Engineer: A histidine, the residue that gives histidine phosphotransfer (HPt) domains their name, sits in the site on our target, a bacterial HPt domain-containing protein.

The target sequence is: MNLKDALELAGVDYEMTLNRFSNNAMLLERFVKKFPNDKTFEELDAAVGDKRYGDVERSAHTLKGIAANLGFQYLSDLSAEVVNLVRSDHYDKDNIGIAFSRVAEEYEKVVSCVNRLD

The starting minibinder, of 93 residues, is: MEESEEERRARKRREIRERIGDFQFEAFEILLELAEEALATKPLTEEKREQVNKAKSKLERILRGDPEIDEEELRELEDDPDTLSRFLAVILN

The predicted pose of the binder on its target:
């Protein structure tokens, strides 16, 4: 599957994202292909399971930034929700777990789309 | 017990990588490579060459762990999602 089709399948606004990379599709593909190998989601998952909420905040914030840069905006927004919840004065582990499950679902979808690249 | 300049840079580099994450740090490594390539191979105007050199210098400071990078600069790198896009615009255009 070509880059445009794979990213659009993942819900990416391809033209806007490509423009962020100065219309260099080869460079965009290089960065997109690094995404499934990045350990940020794995670290977030482990931190949530271990209830290490400082690490949850850091990893979710990092994932939010990476996702936004690559055009995975929904994944970025879901990651931002986890950050906001863990930063709140009234954070509840059940709410963090629910927000994280949405991140995990979207992450798996995005990685599945990216892995369709040739 | 005295820390060398190289040890201070290594410690700062690790701090930066921890704060911005491996993906962003590696993205900056790619951007430095592209800046070096542009300066070596492209017919750049004097103005554009100066812009690319400025971007290259900023990337070198980050990637080598310049000890003068303070907490405010680290927060800007960590919190500004447009940093990557700005480097891309300078280096590739």
């Amino acid at each position: 599957m070509n880059l445009k089709d794979a990213l659009e399948l993942a819900g990416v606004d391809y033209e806007m994202t490509l423009n962020r990379f100065s219309n260099n599709a080869m460079l965009l593909e290089r960065f997109v292909k690094k995404f499934p190998n990045d350990k940020t989601f794995e670290e977030l998952d482990a931190a949530v399971g271990d209830k290490r909420y400082g690490d949850v905040e850091r990893s979710a914030h990092t994932l939010k930034g990476i996702a936004a840069n690559l055009g995975f905006q929904y994944l970025s927004d879901l990651s931002a929700e986890v950050v906001n919840l863990v930063r709140s004065d009234h954070y509840d582990k059940d709410n963090i777990g629910i927000a994280f499950s949405r991140v995990a679902e979207e992450y798996e979808k995005v990685v599945s789309c990216v892995n369709r690249l040739d | 017990m005295e820390e060398s300049e190289e040890e201070r840079r290594a410690r700062k580099r690790r701090e930066i990588r921890e704060r911005i994450g491996d993906f962003q740090f590696e993205a900056f490594e790619i951007l430095l490579e592209l800046a070096e390539e542009a300066l070596a191979t492209k017919p750049l105007t004097e103005e554009k060459r100066e812009q690319v050199n400025k971007a290259k210098s900023k990337l070198e400071r980050i990637l080598r762990g310049d000890p003068e990078i303070d907490e405010e600069e680290l927060r800007e790198l960590e919190d500004d999602p447009d940093t990557l896009s700005r480097f891309l615009a300078v280096i590739l255009n």

Analyst: The structures and binding effects, however plausible, are predictions rather than measurements.

Engineer: What does E78D do in the binder's fourth helix?

Analyst: It is expected to enhance affinity. Glu78 makes a backbone hydrogen bond to target His61, whereas Asp78 bonds through its side chain, perhaps because the shorter acid fits the gap. This becomes the working design.

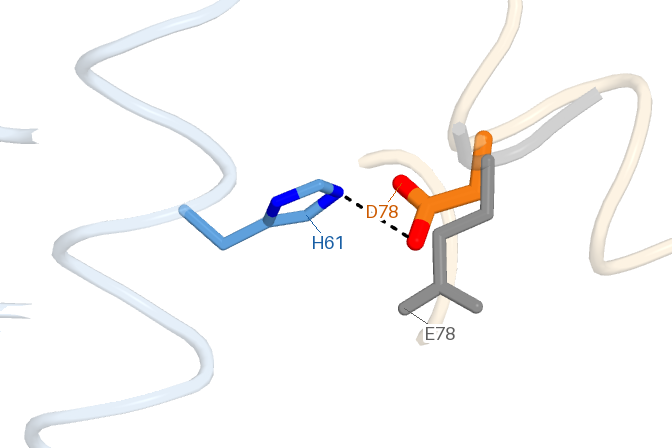
E78D beside target His61, with the old side chain gray, the new one orange and the target's residues blue. In every panel, a dashed line is a polar contact in that particular model; the text goes by what most predictions agree on, which may be fewer bonds.

Engineer: And F23L, in the second helix?

Analyst: The calculation strongly disfavors it. Phe23 lies against target Phe31, Lys34, Asp38, Ile66 and Leu70. Leucine picks up target Phe35 but loses Phe31 and Leu70, suggesting a poorer fill in this design. Binder Glu33 also loses its salt bridge to target Arg30.

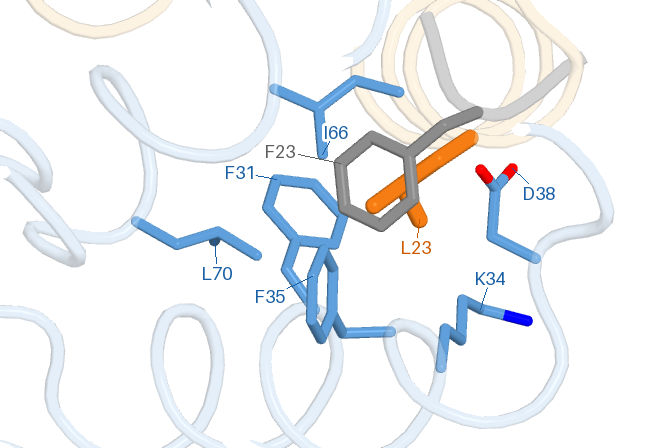
F23L among target Phe31, Phe35, Ile66 and Leu70.

Engineer: What about N53E, in the third helix?

Analyst: Predicted affinity is essentially unchanged. Neither side chain keeps a contact with the target, and Asn53 stays.

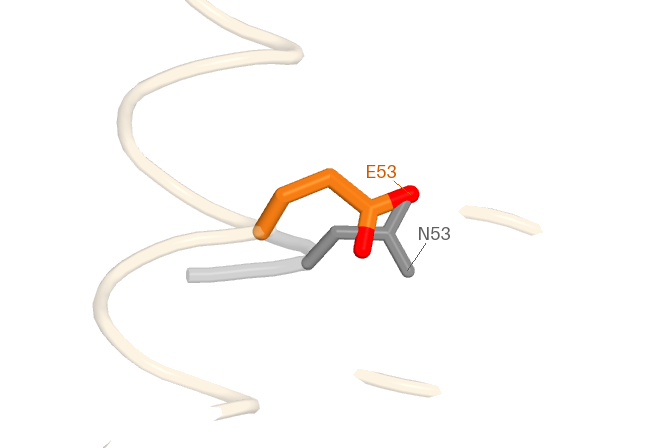
N53E, with no target residue near enough to draw.

Engineer: How does the loop mutation P81L fare?

Analyst: That mutant is predicted to bind more weakly. Pro81 only grazes target Asn69, while leucine rests against it and Ala68, but binder Ser85 loses target Arg20. Proline's rigidity may help position the next helix.

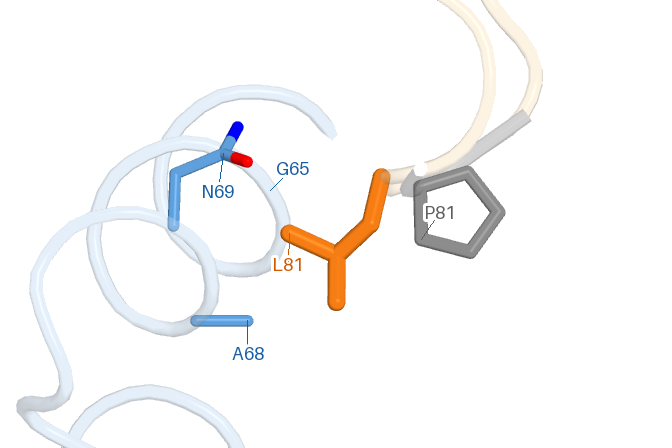
P81L near target Gly65, Ala68 and Asn69.

Engineer: And L88Q, in the fifth helix?

Analyst: The predicted effect is strongly negative. Glutamine keeps leucine's contact with target Phe21 and adds a hydrogen bond to target Asn69, and binder Ser85 and Leu92 gain contacts too. Burying a polar amide beside an aromatic ring probably costs more than these repay.

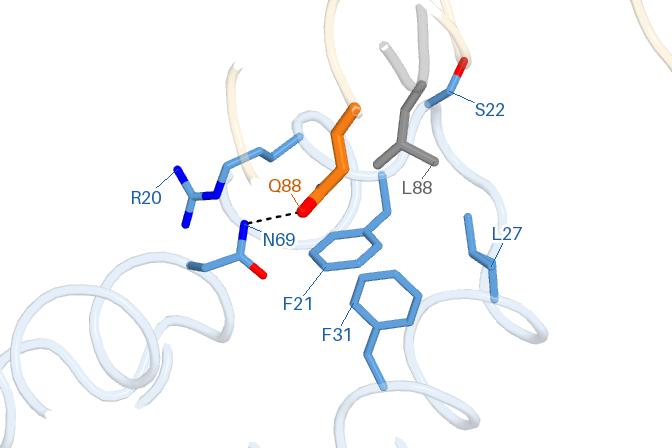
L88Q beside target Phe21, Leu27 and Asn69.

Engineer: What happens with G21K, in the loop before the second helix?

Analyst: It is expected to reduce affinity sharply. Binder Gly21 just brushes target Thr62, whereas lysine forms a salt bridge with target Glu43, and binder Pro81 and Ser85 gain hydrogen bonds to target Asn69. These gains don't explain the result; the loop may need glycine's backbone freedom.

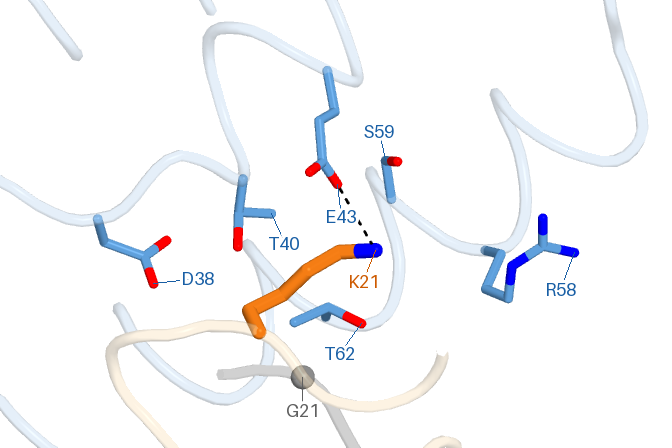
G21K near target Glu43, Arg58 and Thr62.

Engineer: What about F23Q+D79Q+L84T?

Analyst: It is computed to be highly unfavorable. The mutant has no reliable placement on the target, so its contacts can't be read. It replaces the Phe23 ring, the Asp79 that bonds to target His61, and the Leu84 that meets target Phe21 and Asn69. Losing two hydrophobic side chains is a plausible cause, but no mutation is isolated.

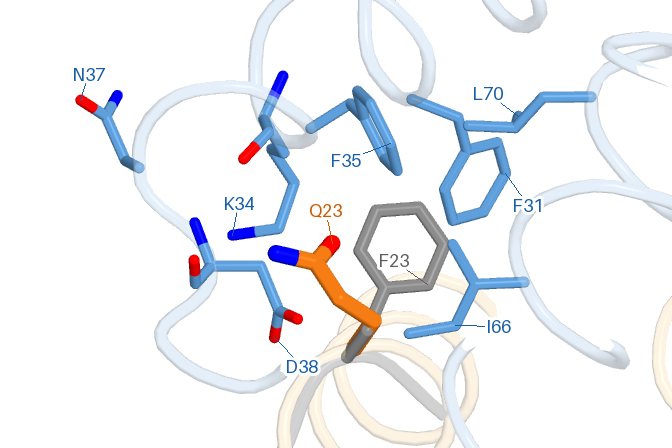
F23Q, laid onto the earlier design's pose, near target Phe31, Ile66 and Leu70.

Engineer: And F23W+I30N+E33K, all in the second helix?

Analyst: The calculation is about neutral, so the working design stands. Trp23 keeps phenylalanine's partners, reaches target Asn69 and hydrogen-bonds to the backbone of target Phe31. Asn30 retains Phe31 but trades isoleucine's packing against target Arg30 and Lys34 for a hydrogen bond to Arg30. Lys33 gives up the Arg30 salt bridge. Gains and losses may cancel.

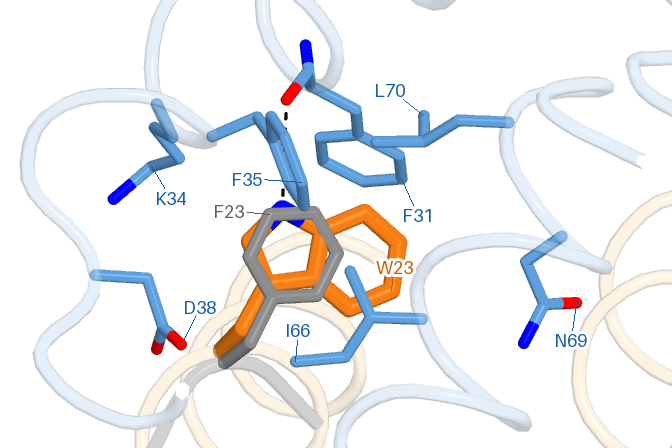
F23W among target Phe31, Ile66, Asn69 and Leu70.

Engineer: How does G21Y do?

Analyst: This mutant is predicted to bind far more weakly. Where glycine hardly reaches the target, tyrosine covers its Thr62, Gly65 and Ile66 and hydrogen-bonds to its Asn69, while binder Ser85 loses target Arg20. Two very different replacements now suggest that glycine's size or flexibility matters.

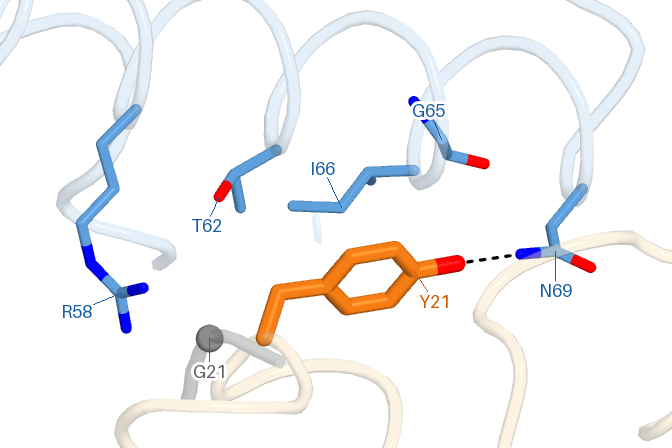
G21Y beside target Thr62, Gly65, Ile66 and Asn69.

Engineer: What of A27L+P81T+L88F?

Analyst: The combination is strongly disfavored by the calculation. Binder Leu27 meets target Phe31 as alanine does, Thr81 only skims the surface, and Phe88 adds target Leu27 to its Phe21 contact. Binder Phe23 loses a backbone hydrogen bond to target Asp38, and binder Glu33 its salt bridge. Extra bulk may shift the second helix, though the blame can't be divided.

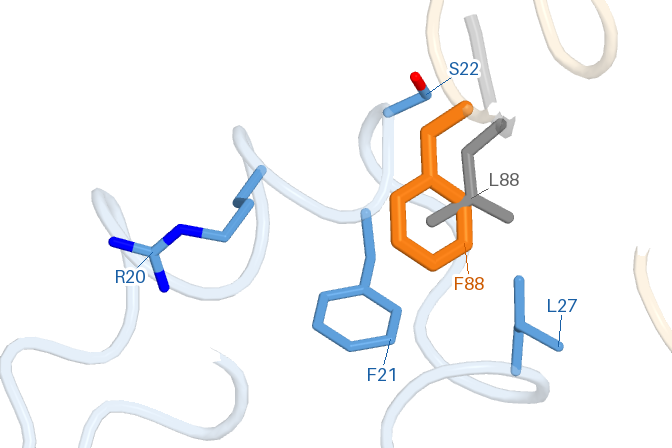
L88F near target Arg20, Phe21, Ser22 and Leu27.

Engineer: And F23V?

Analyst: It is expected to reduce affinity greatly. Valine keeps target Lys34, Asp38 and Ile66 but loses Phe31 and Leu70. It is probably too short for this hydrophobic patch, and beta-branched residues suit helices poorly.

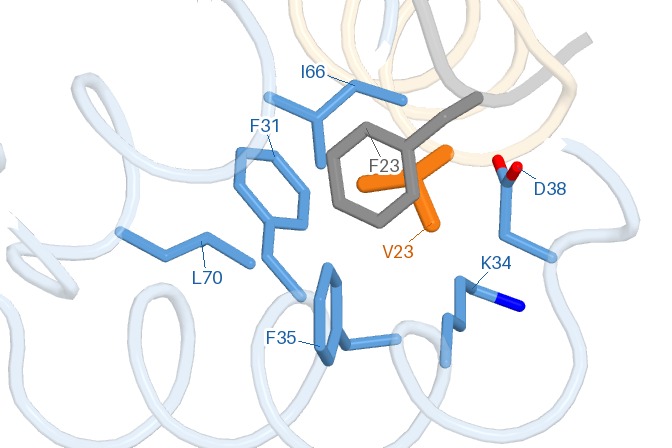
F23V among target Phe31, Lys34, Ile66 and Leu70.

Engineer: What about Q24R, next along that helix?

Analyst: The predicted effect is negative and large. Gln24 lightly touches target Asn69; arginine instead grazes target Thr62 and Ile66. Its charge may be left at the interface without a partner.

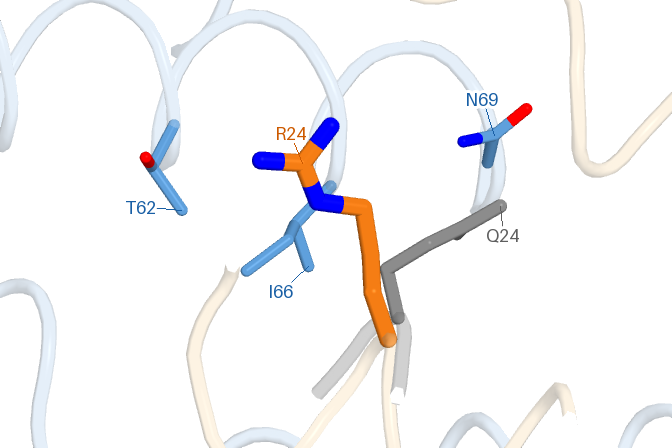
Q24R near target Thr62, Ile66 and Asn69.

Engineer: And E26H, in the same helix?

Analyst: It is computed to be unfavorable. Glu26 forms a salt bridge with target Lys34. Histidine still touches and hydrogen-bonds to that lysine, but being mostly neutral, it likely can't replace the charge attraction. Binder Phe23 also loses its backbone bond to target Asp38.

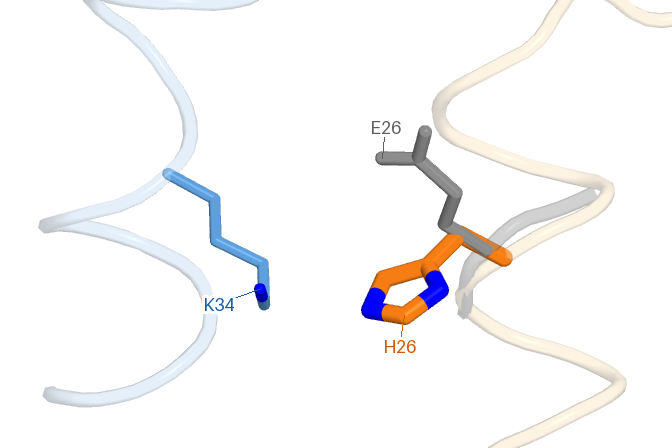
E26H beside target Lys34.

Engineer: How about L92M, in the fifth helix?

Analyst: No real change in affinity is predicted. Both side chains rest against target Ser22, and the working design still carries only E78D.

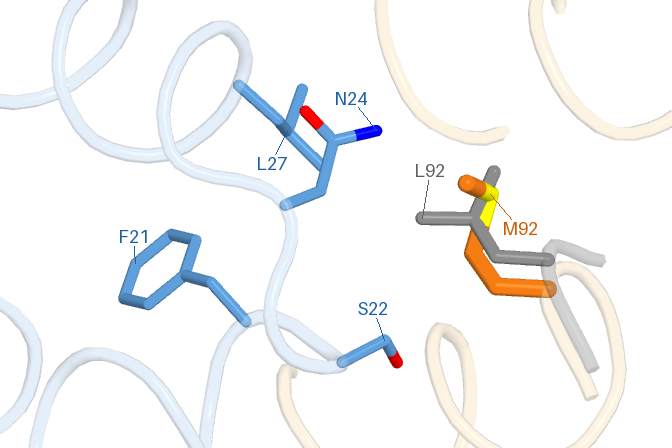
L92M near target Phe21, Ser22 and Asn24.

Engineer: What does Q24M do?

Analyst: This mutant is predicted to bind more tightly and becomes the working design. Methionine settles against target Asn69, which glutamine scarcely reaches. Binder Phe23 gains target Phe35, and target Arg20 gains a backbone hydrogen bond with binder Pro81 and a salt bridge with binder Asp82. A flexible nonpolar side chain may let the surfaces seat more closely.

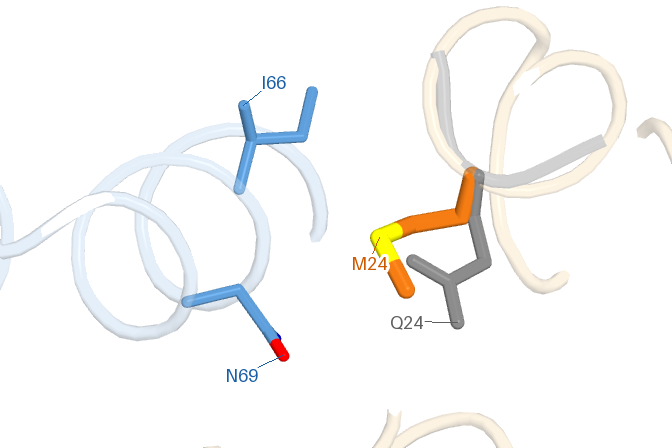
Q24M beside target Ile66 and Asn69.

Engineer: And F23L+F25W+D78Q on top of that?

Analyst: The calculation favors it, and all three mutations are kept. Leu23 loses target Phe31 but here holds both Phe35 and Leu70. Trp25, like Phe25, makes no lasting target contact. Gln78 lies against target His61 in place of aspartate's hydrogen bond. Binder Arg19 and Asp22 gain backbone hydrogen bonds to target Thr62 and Asp38 respectively, while binder Glu33 loses its salt bridge. Since F23L alone is strongly disfavored in the earlier design, its effect may depend on Met24, or its companions may outweigh it.

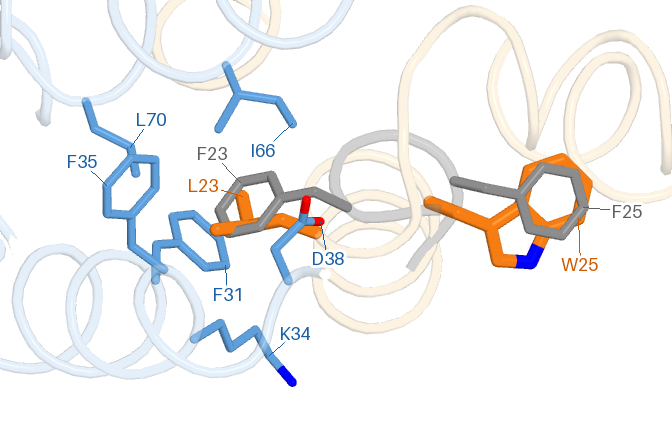
F23L+F25W near target Phe31, Phe35, Ile66 and Leu70.

Engineer: What about L23I+Q78Y+S85D?

Analyst: It is computed to be very unfavorable and is dropped. Ile23 loses target Leu70 and the backbone bond to target Asp38, while Tyr78 still meets target His61. Asp85, in the fifth helix, keeps serine's contact with target Arg20 but loses Phe21. Binder Asp79 gains a salt bridge to target Lys64, yet binder Asp22 comes near the like-charged Asp38. Looser packing and repulsion could both contribute.

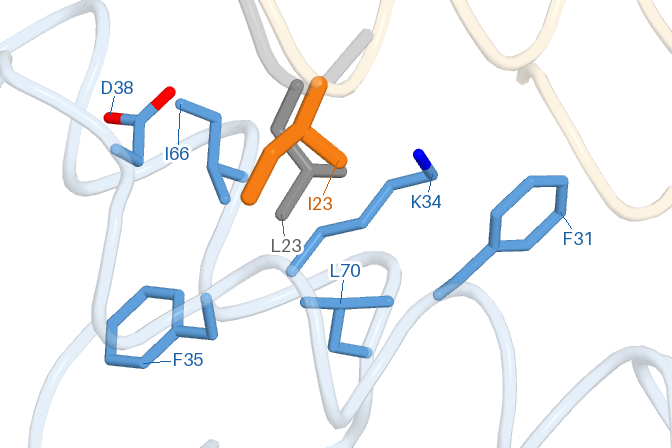
L23I among target Phe35, Asp38, Ile66 and Leu70.

Engineer: Which design comes out best overall?

Analyst: The one carrying F23L+Q24M+F25W+E78Q relative to the start, which is predicted to bind far more tightly, with a confidently modelled interface.

Its sequence is: MEESEEERRARKRREIRERIGDLMWEAFEILLELAEEALATKPLTEEKREQVNKAKSKLERILRGDPEIDEEELRELQDDPDTLSRFLAVILN

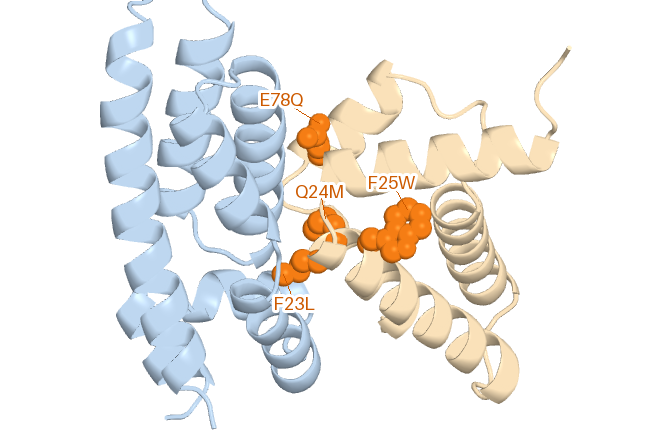
The final complex, with the target pale blue, the binder pale orange and side chains that differ from the start as orange spheres.

Engineer: So what does this target want from a binder?

Analyst: The predictions favor nonpolar faces on the binder's second and fifth helices. Binder position 23 needs a hydrophobic side chain reaching target Ile66 and Leu70: phenylalanine, or tryptophan or leucine in suitable company. Binder Ala27, Ile30, Leu31 and Leu84 cover target Phe31, binder Leu84 and Leu88 cover target Phe21, and binder Met24 meets target Asn69.

Around that core, they favor an acid at binder position 26 for target Lys34, and designs in which binder Asp82 pairs with target Arg20, while Asp79 and an aspartate or glutamine at 78 face target His61.

Within the binder, they disfavor replacing the loop residues Gly21 and Pro81, valine at 23, arginine at 24 and glutamine at 88. Extra contacts alone are a poor guide, since several mutants that gain them are predicted to bind much more weakly.